# Reading a Minibinder Interface on a DUF86 Domain-Containing Protein

The target is a DUF86 domain-containing protein from Chloroflexota.

Target sequence: MTSAERIKQRVKHLHERVERLKSFQAYTLEEYLSDFKLRDAVERNFQVAIESCADIAGYLIAEYGLEQPIERRAVFYVLAGADILENDFADMMAQAVSLRNRLVHLYMTIEPAKMYYYLQNDVVHFERFEALTLAALDEAQE

Starting binder sequence: MTDEEREEERRRRQIRQAAALIRRFDEYRERHGLTARFGPDADGDGDSPTARANRVREALFDAMADLSDEEFEALLDRLLR

Backbone model:
Amino acid sequence: MTSAERIKQRVKHLHERVERLKSFQAYTLEEYLSDFKLRDAVERNFQVAIESCADIAGYLIAEYGLEQPIERRAVFYVLAGADILENDFADMMAQAVSLRNRLVHLYMTIEPAKMYYYLQNDVVHFERFEALTLAALDEAQE
Amino acid sequence: MTDEEREEERRRRQIRQAAALIRRFDEYRERHGLTARFGPDADGDGDSPTARANRVREALFDAMADLSDEEFEALLDRLLR
Repeated sequence: MTSAERIKQRVKHLHERVERLKSFQAYTLEEYLSDFKLRDAVERNFQVAIESCADIAGYLIAEYGLEQPIERRAVFYVLAGADILENDFADMMAQAVSLRNRLVHLYMTIEPAKMYYYLQNDVVHFERFEALTLAALDEAQE
Repeated sequence: MTDEEREEERRRRQIRQAAALIRRFDEYRERHGLTARFGPDADGDGDSPTARANRVREALFDAMADLSDEEFEALLDRLLR
């Protein structure tokens, strides 16, 4: 499997997580706050989606022959420096890694209403990242 | 008041305050022409109007739940003018 094919397979898996997150957007705030299983599912799918985006960014860096950064969230800034992402969007994606770090920390909690806000407003950024990744792969093939 | 009644009252207060914050913050963004920022943004990403608004939103979410409805509404009025 080529590097580009491997990246496309990862985008497919990211897309499946994004569609699941979008299905959760149909719940009201009251339903969300009252259902701990739903909250756990949303948090888990956010975590996996963010991890997938960071992994894909790392593979794109390799595809473009760029230098891998030391810090995980810096992958998005490397892509912005190469004009693959806009700077504002790279900032946004780097902040998602900060959210993921909080979600995996055993003794940290995220206010449930915050997570509901992210669910309603921020899943679209994963969709944008999917589209940008696929566009970047097409350009790399020349 | 029983522990169960106290917990249910807090949950209902959480729902009301979260709904108010979400509505008021969205109105604030529209009024000021701000874009949404992703995530908790605890890193302090500068002083742009969007970054400042994002920090206010996050702080308001963290402050709610233990405040009375009156106290929380006063905080919204002060911070989301």

Every structure and every verdict on binding below is computed; nothing has been measured in a laboratory.

## Trial 1: A18V and P40Q

The first trial makes two replacements in the starting design: A18V in helix 1 and P40Q in a loop. The pair is a far poorer predicted binder, so the starting design remains the running best. In that design, Ala18 lies lightly against the target's Leu29 and Ala113, and Pro40 makes slight contact with the target's Gln95. The variant has no reliably predicted placement on the target, so its new contacts cannot be read. One possible reason is size, since valine is bulkier than alanine where the helix meets the target, but the trial cannot separate the two replacements.

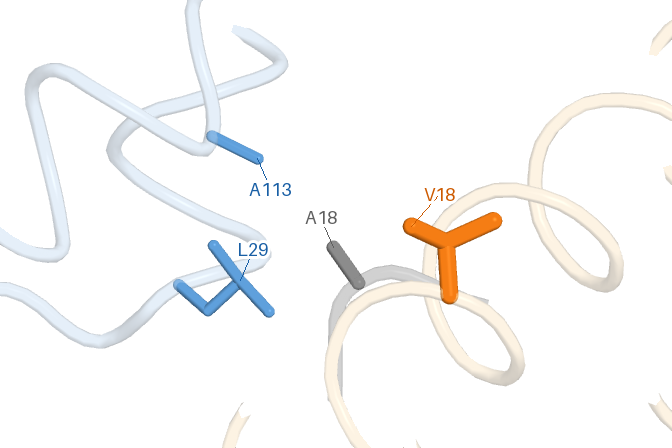
A18V, with the old side chain in gray, the new one in orange and the target's Leu29 and Ala113 in blue, the variant laid onto the earlier design's pose. Only one of the repeated predictions is pictured each time, with dashes for its possible hydrogen bonds; some don't hold up in repeat predictions, and the text doesn't count them.

## Trial 2: R37Y and D62Y

Again starting from the original design, this trial combines R37Y in a loop with D62Y in helix 2. Predicted affinity is much lower, and the starting design is kept. Before the change, Arg37 sits at the edge of the target's Asp91, Gln95 and Asp122, while Asp62 forms a salt bridge with the target's Lys114. Tyrosine carries no charge with which to replace that salt bridge, which may contribute to the loss. The variant's pose is too uncertain to show what the two tyrosines do, and the blame cannot be divided between them.

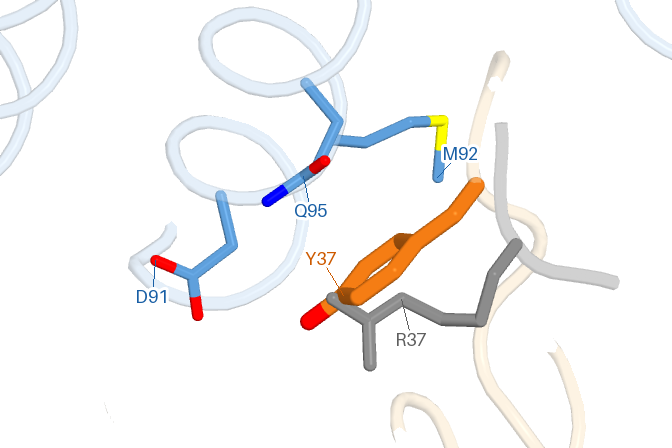
R37Y beside the target's Asp91, Met92 and Gln95.

## Trial 3: D43N

A single loop replacement, D43N, is tried on the starting design. It is predicted to be tolerated, with binding about the same, and the running best does not change. Asp43 only grazes the target's Ser98, and Asn43 has no lasting contact with the target at all. Elsewhere, the binder's Arg29 gains a hydrogen bond to the target's Asn121. Removing a charge probably matters little here because the side chain was hardly engaged to begin with.

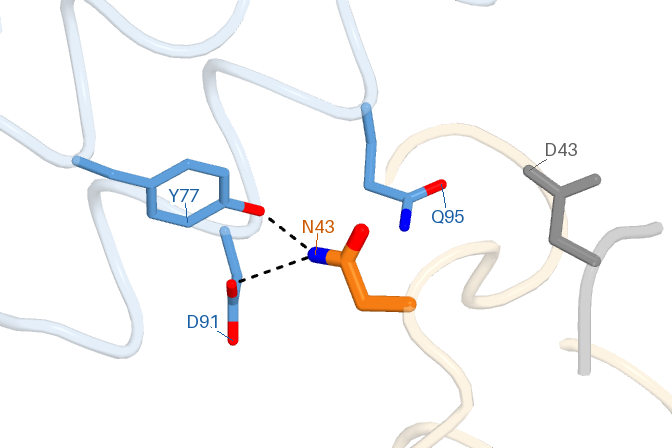
D43N near the target's Tyr77, Asp91 and Gln95, with the old binder laid onto the new pose.

## Trial 4: D26I and F38N

Two replacements enter the starting design together, D26I in helix 1 and F38N in a loop. They are predicted to be highly damaging, and neither is carried forward. Phe38 is the most widely connected residue in the starting interface, lying against the target's Phe46, Met92, Ala96, Leu99, Asp122, His125 and Phe126. Asparagine is smaller and polar, so it would probably fill that largely greasy pocket poorly. Asp26 has only a light touch on the target's Tyr117. No dependable pose is predicted for the variant, and the pairing leaves each replacement's share unknown.

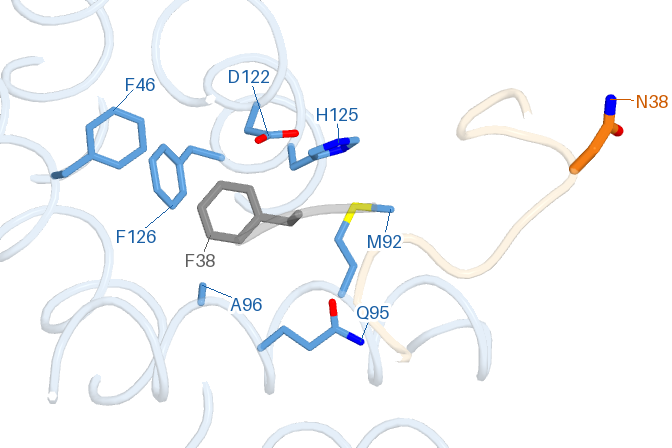
F38N among the target's Phe46, Met92, Gln95, Ala96, Asp122, His125 and Phe126, the variant laid onto the earlier design's pose.

## Trial 5: F25H and F61Y

This trial changes two phenylalanines of the starting design, with F25H in helix 1 and F61Y in helix 2. By the score the result is far inferior, so both phenylalanines stay. Phe25 rests on the target's Tyr117, and Phe61 covers Ala113, Lys114 and Tyr117 on the target. Both new side chains are still aromatic but more polar, which may suit these buried-looking contacts less well. That remains a guess, because the variant's position on the target is not predicted with confidence and the two changes were made together.

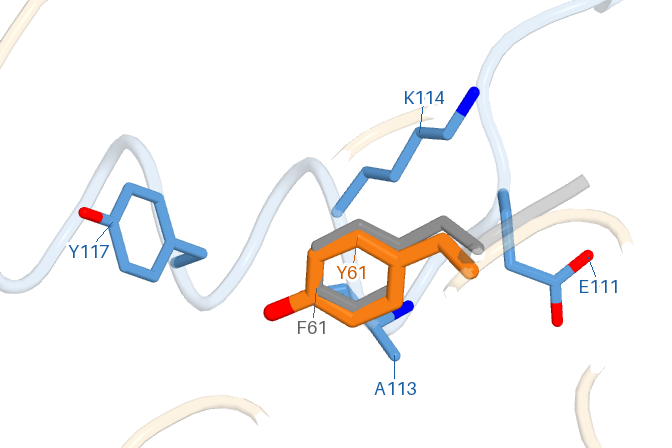
F61Y with the target's Glu111, Ala113, Lys114 and Tyr117.

## Trial 6: P40G and E58D

The starting design now receives P40G in a loop and E58D in helix 2. Together they are predicted to improve binding by a large margin, and the design carrying both becomes the running best. Gly40 keeps the slight contact with the target's Gln95 that Pro40 had. Glu58 had packed against the target's Lys114 and Tyr118, with a salt bridge to the lysine and a hydrogen bond to the tyrosine. The shorter Asp58 keeps the hydrogen bond and the packing on Lys114 but gives up the salt bridge.

Nearby, Arg37 now packs on the target's Met92 and Phe38 reaches Tyr118. The smaller side chains may let the loop settle more closely, though these contacts do not fully account for so large a gain, nor show which replacement matters more.

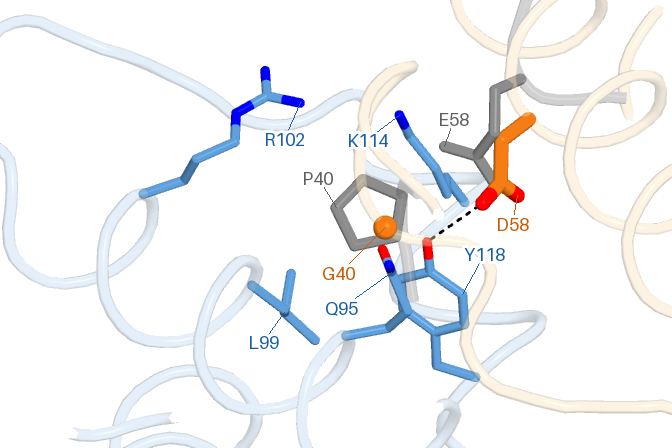
P40G and E58D near the target's Gln95, Leu99, Arg102, Lys114 and Tyr118.

## Trial 7: D58A and D62A

Two acidic residues of helix 2 in the running best become alanine, through D58A and D62A. The double variant is a far poorer predicted binder, and both aspartates are retained. Asp58 packs on the target's Lys114 and hydrogen-bonds to Tyr118, while Asp62 forms a salt bridge with the same lysine. Alanine has neither charge nor a polar group to offer, so losing both acids beside a positive residue is a likely cause. The prediction settles on no clear pose, and the two positions are not tested separately.

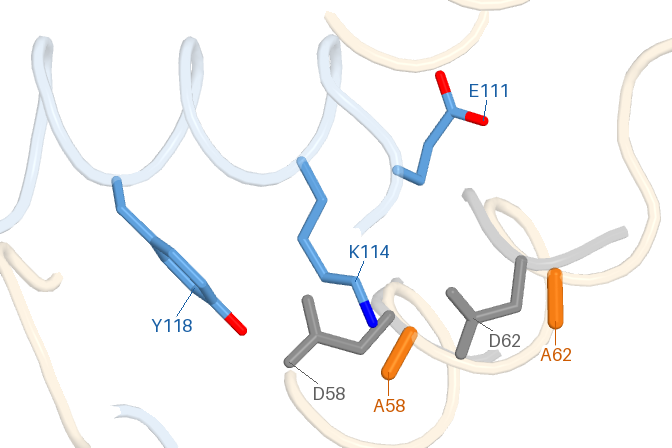
D58A and D62A near the target's Glu111, Lys114 and Tyr118, the variant laid onto the earlier design's pose.

## Trial 8: R57W

One replacement, R57W in helix 2, is made in the running best. It is predicted to impair binding severely, and Arg57 stays. That arginine packs against the target's Tyr117. Tryptophan could in principle stack with a tyrosine, but it is bulky and uncharged, and it may not fit in the space the arginine occupies. Since the model cannot place this variant convincingly, the exact fault stays hidden; the result itself belongs to this replacement alone.

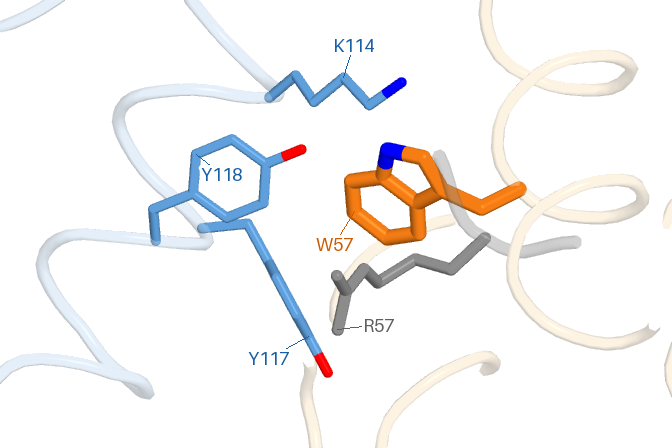
R57W beside the target's Lys114, Tyr117 and Tyr118.

## Trial 9: D26Y and F38W

The running best is given two larger aromatic residues, D26Y in helix 1 and F38W in the loop. Predicted affinity falls steeply, and the design is set aside. Trp38 holds on to most of the pocket, touching the target's Phe46, Met92, Ala96, Leu99, Asp122 and Phe126, and adds Gln95 and His125 while losing Tyr118. Tyr26, however, has no steady contact, whereas Asp26 had hydrogen-bonded to the target's Tyr117.

Other losses follow: Ile22 leaves Tyr117, Arg37 leaves Met92, and the backbone of Ala36 no longer hydrogen-bonds to His125. Extra bulk may have shifted the binder, but which aromatic is responsible is unresolved.

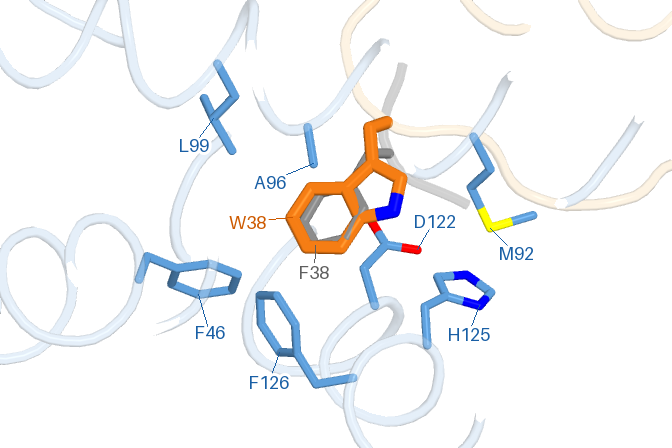
F38W among the target's Phe46, Met92, Ala96, Leu99, Asp122, His125 and Phe126.

## Trial 10: G39E and D58E

Here G39E in the loop is combined with D58E, which restores the original glutamate in helix 2 of the running best. The pair is far inferior by the score and is not adopted. Glu58 does regain its salt bridge with the target's Lys114, along with packing on Tyr118. Glu39 also makes more contact than Gly39 did, packing on the target's Tyr117, Tyr118 and Asp122, with a backbone hydrogen bond to Asp122.

Against these gains, Ala36 loses its backbone hydrogen bond to His125, Arg37 its packing on Met92, and Phe38 its contact with Phe46. Placing a negative side chain against Asp122 may be unfavorable. More contacts, evidently, need not mean a better prediction.

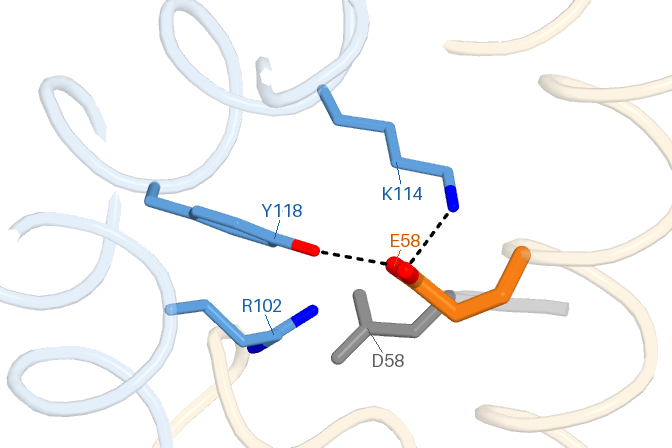
D58E near the target's Arg102, Lys114 and Tyr118.

## Trial 11: Q14K and D58Q

Q14K in helix 1 and D58Q in helix 2 are introduced together into the running best. They are predicted to be strongly damaging, and the running best is unchanged. Gln14 hydrogen-bonds to the target's Glu111, a partner that a lysine might also be expected to like. Asp58 meets Lys114 and Tyr118, and glutamine, though polar, lacks the negative charge that suits a lysine. That lost charge is a plausible factor, but with no trustworthy pose and two replacements it cannot be confirmed.

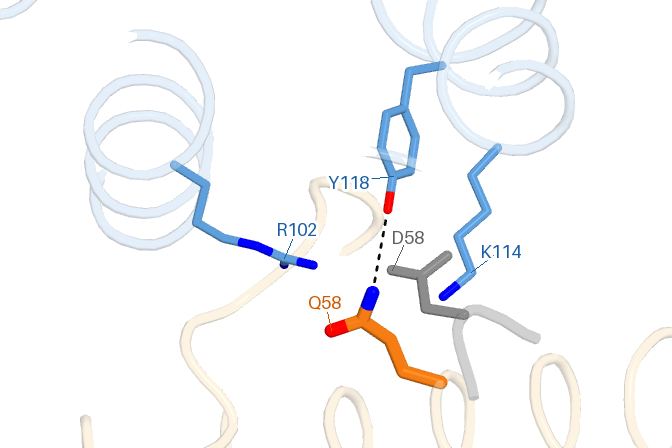
D58Q near the target's Arg102, Lys114 and Tyr118.

## Trial 12: R37G

A single loop replacement, R37G, is made in the running best. The variant is a better predicted binder, by a clear margin, and becomes the new running best. Arg37 had packed on the target's Met92; Gly37 gives that up, but its backbone hydrogen-bonds to the target's Asp122. In helix 1, Arg29 also gains a hydrogen bond to Tyr117. With no side chain in the way, the loop can probably come closer to the target.

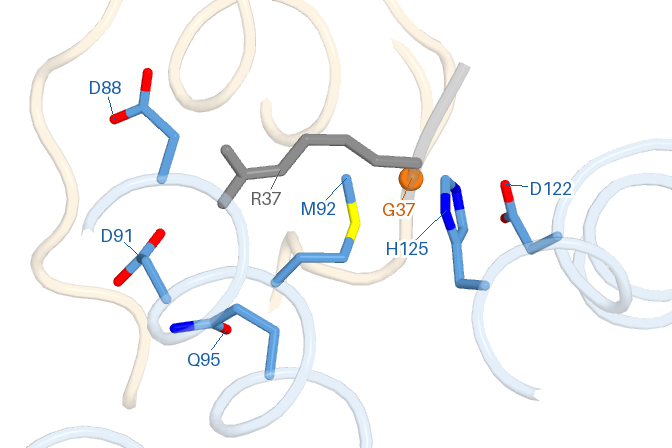
R37G near the target's Asp88, Asp91, Met92, Gln95, Asp122 and His125.

## Trial 13: I15E and R57Q

The running best, now with Gly37, takes on I15E in helix 1 and R57Q in helix 2. Predicted affinity is far lower, and both changes are dropped. Ile15 packs on the target's Glu30; Glu15 stays there and also touches Leu33, but it brings a negative charge close to another. That repulsion is a likely contributor. Gln57 still packs on Tyr117, as Arg57 did. Meanwhile Ala18 and Ile22 lose Leu29, and Phe25 loses Tyr117, so the helix 1 contacts weaken more broadly.

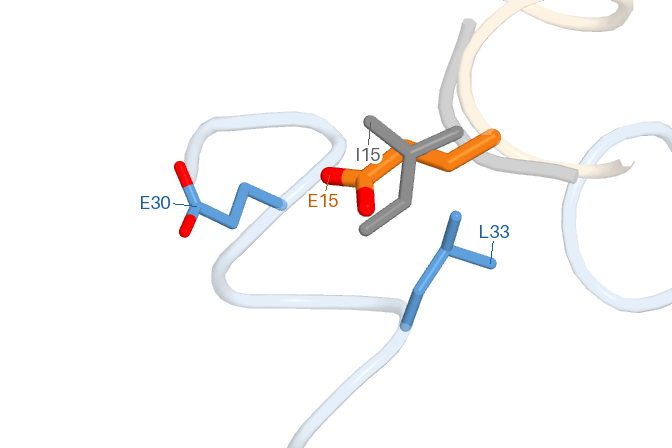
I15E beside the target's Glu30 and Leu33.

## Trial 14: D26K

D26K in helix 1 is tested alone on the running best. It is predicted to impair binding, plainly though not drastically, and Asp26 is kept. The aspartate packs on and hydrogen-bonds to the target's Tyr117, while Lys26 finds no steady partner. Ala18 also loses Leu29, and Ile22 loses both Leu29 and Tyr117. The longer, oppositely charged side chain seems unable to replace what the aspartate provides.

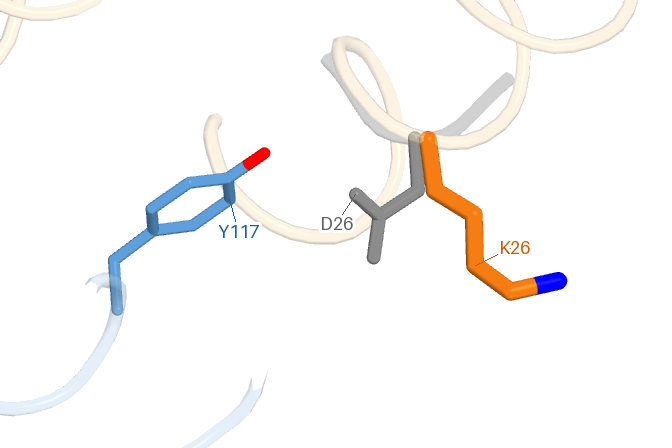
D26K beside the target's Tyr117.

## Trial 15: D26K and A42P

The same D26K returns, now joined by A42P in the loop, on the same running best. The pair is again inferior by the score, and neither replacement is kept. Position 42 has no steady target contact with either alanine or proline. The losses at Asp26, Ala18 and Ile22 match those seen with D26K alone, so A42P gives no visible rescue. The lysine probably accounts for much of the drop.

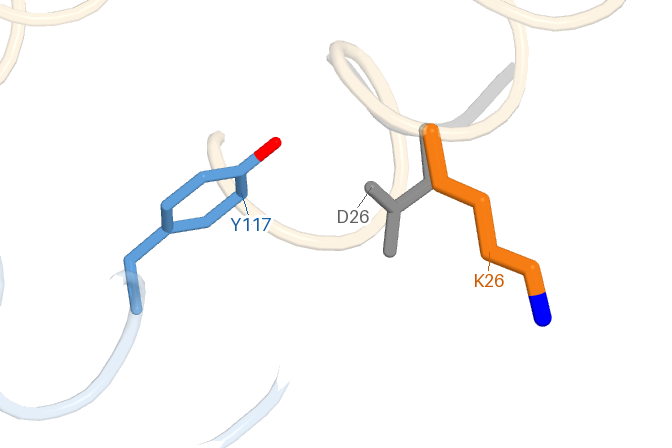
D26K beside the target's Tyr117, in the variant that also carries A42P.

## Trial 16: A19I and S48T

Two modest enlargements, A19I in helix 1 and S48T in the loop, are made in the running best. They are predicted to be tolerated, leaving binding about level, and the running best stands. Residue 19 brushes the target's Leu29 before and after, and residue 48 does the same with Asp88. Ala18 and Ile22 lose their packing on Leu29, yet the prediction hardly moves. Both positions probably sit far enough out to accept a little extra bulk.

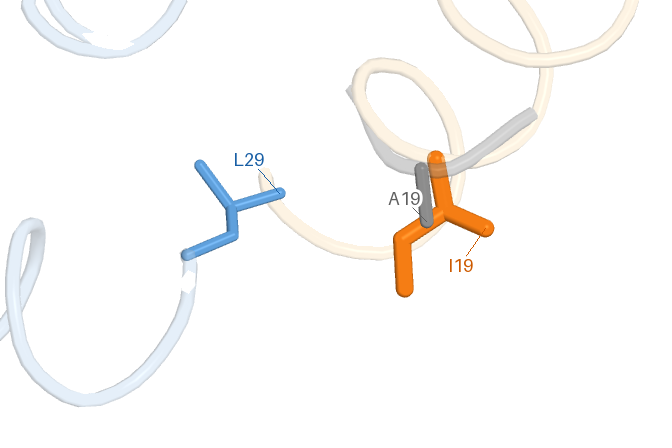
A19I beside the target's Leu29.

## The Best Design and What the Target Wants

The best design overall is the one from Trial 12, which carries R37G, P40G and E58D.

Final binder sequence: MTDEEREEERRRRQIRQAAALIRRFDEYRERHGLTAGFGGDADGDGDSPTARANRVRDALFDAMADLSDEEFEALLDRLLR

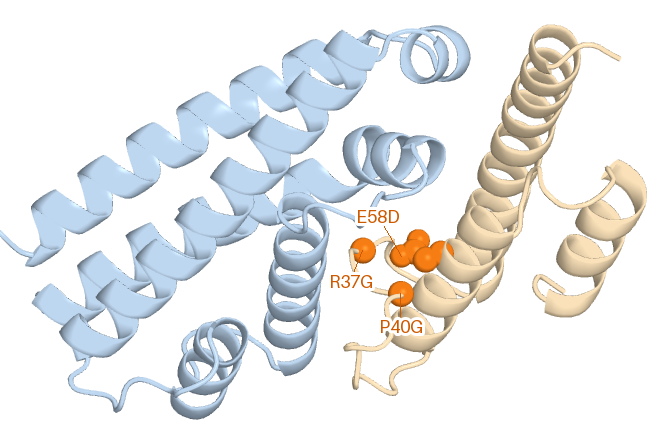
The whole final complex, with the target in pale blue, the binder in pale orange and the residues that differ from the start as orange spheres.

The predictions favor a greasy, aromatic anchor at position 38, facing the target's Phe46, Ala96, Leu99 and Phe126. Phenylalanine is the best residue tried there, although asparagine and tryptophan were each tested alongside a change at 26. Phenylalanines at 25 and 61 also look worth keeping around Tyr117, but they were only replaced together.

Around Lys114 and Tyr118, helix 2 appears to want acids: aspartate at 58 and at 62. Every test there was paired, so the individual contributions remain open. Asp26 has firmer support, because lysine alone is predicted to be worse. So does Arg57, where tryptophan alone is far worse.

In the loop, glycine at 37 is favored by a clean single test, and glycine at 40 arrived with a large shared gain. At position 15, a hydrophobic residue seems wiser than an acid facing Glu30. Positions 19, 43 and 48 look permissive. The predictions advise against bulk at tight contacts, loss of the acids near Lys114, and judging a replacement by its number of contacts alone.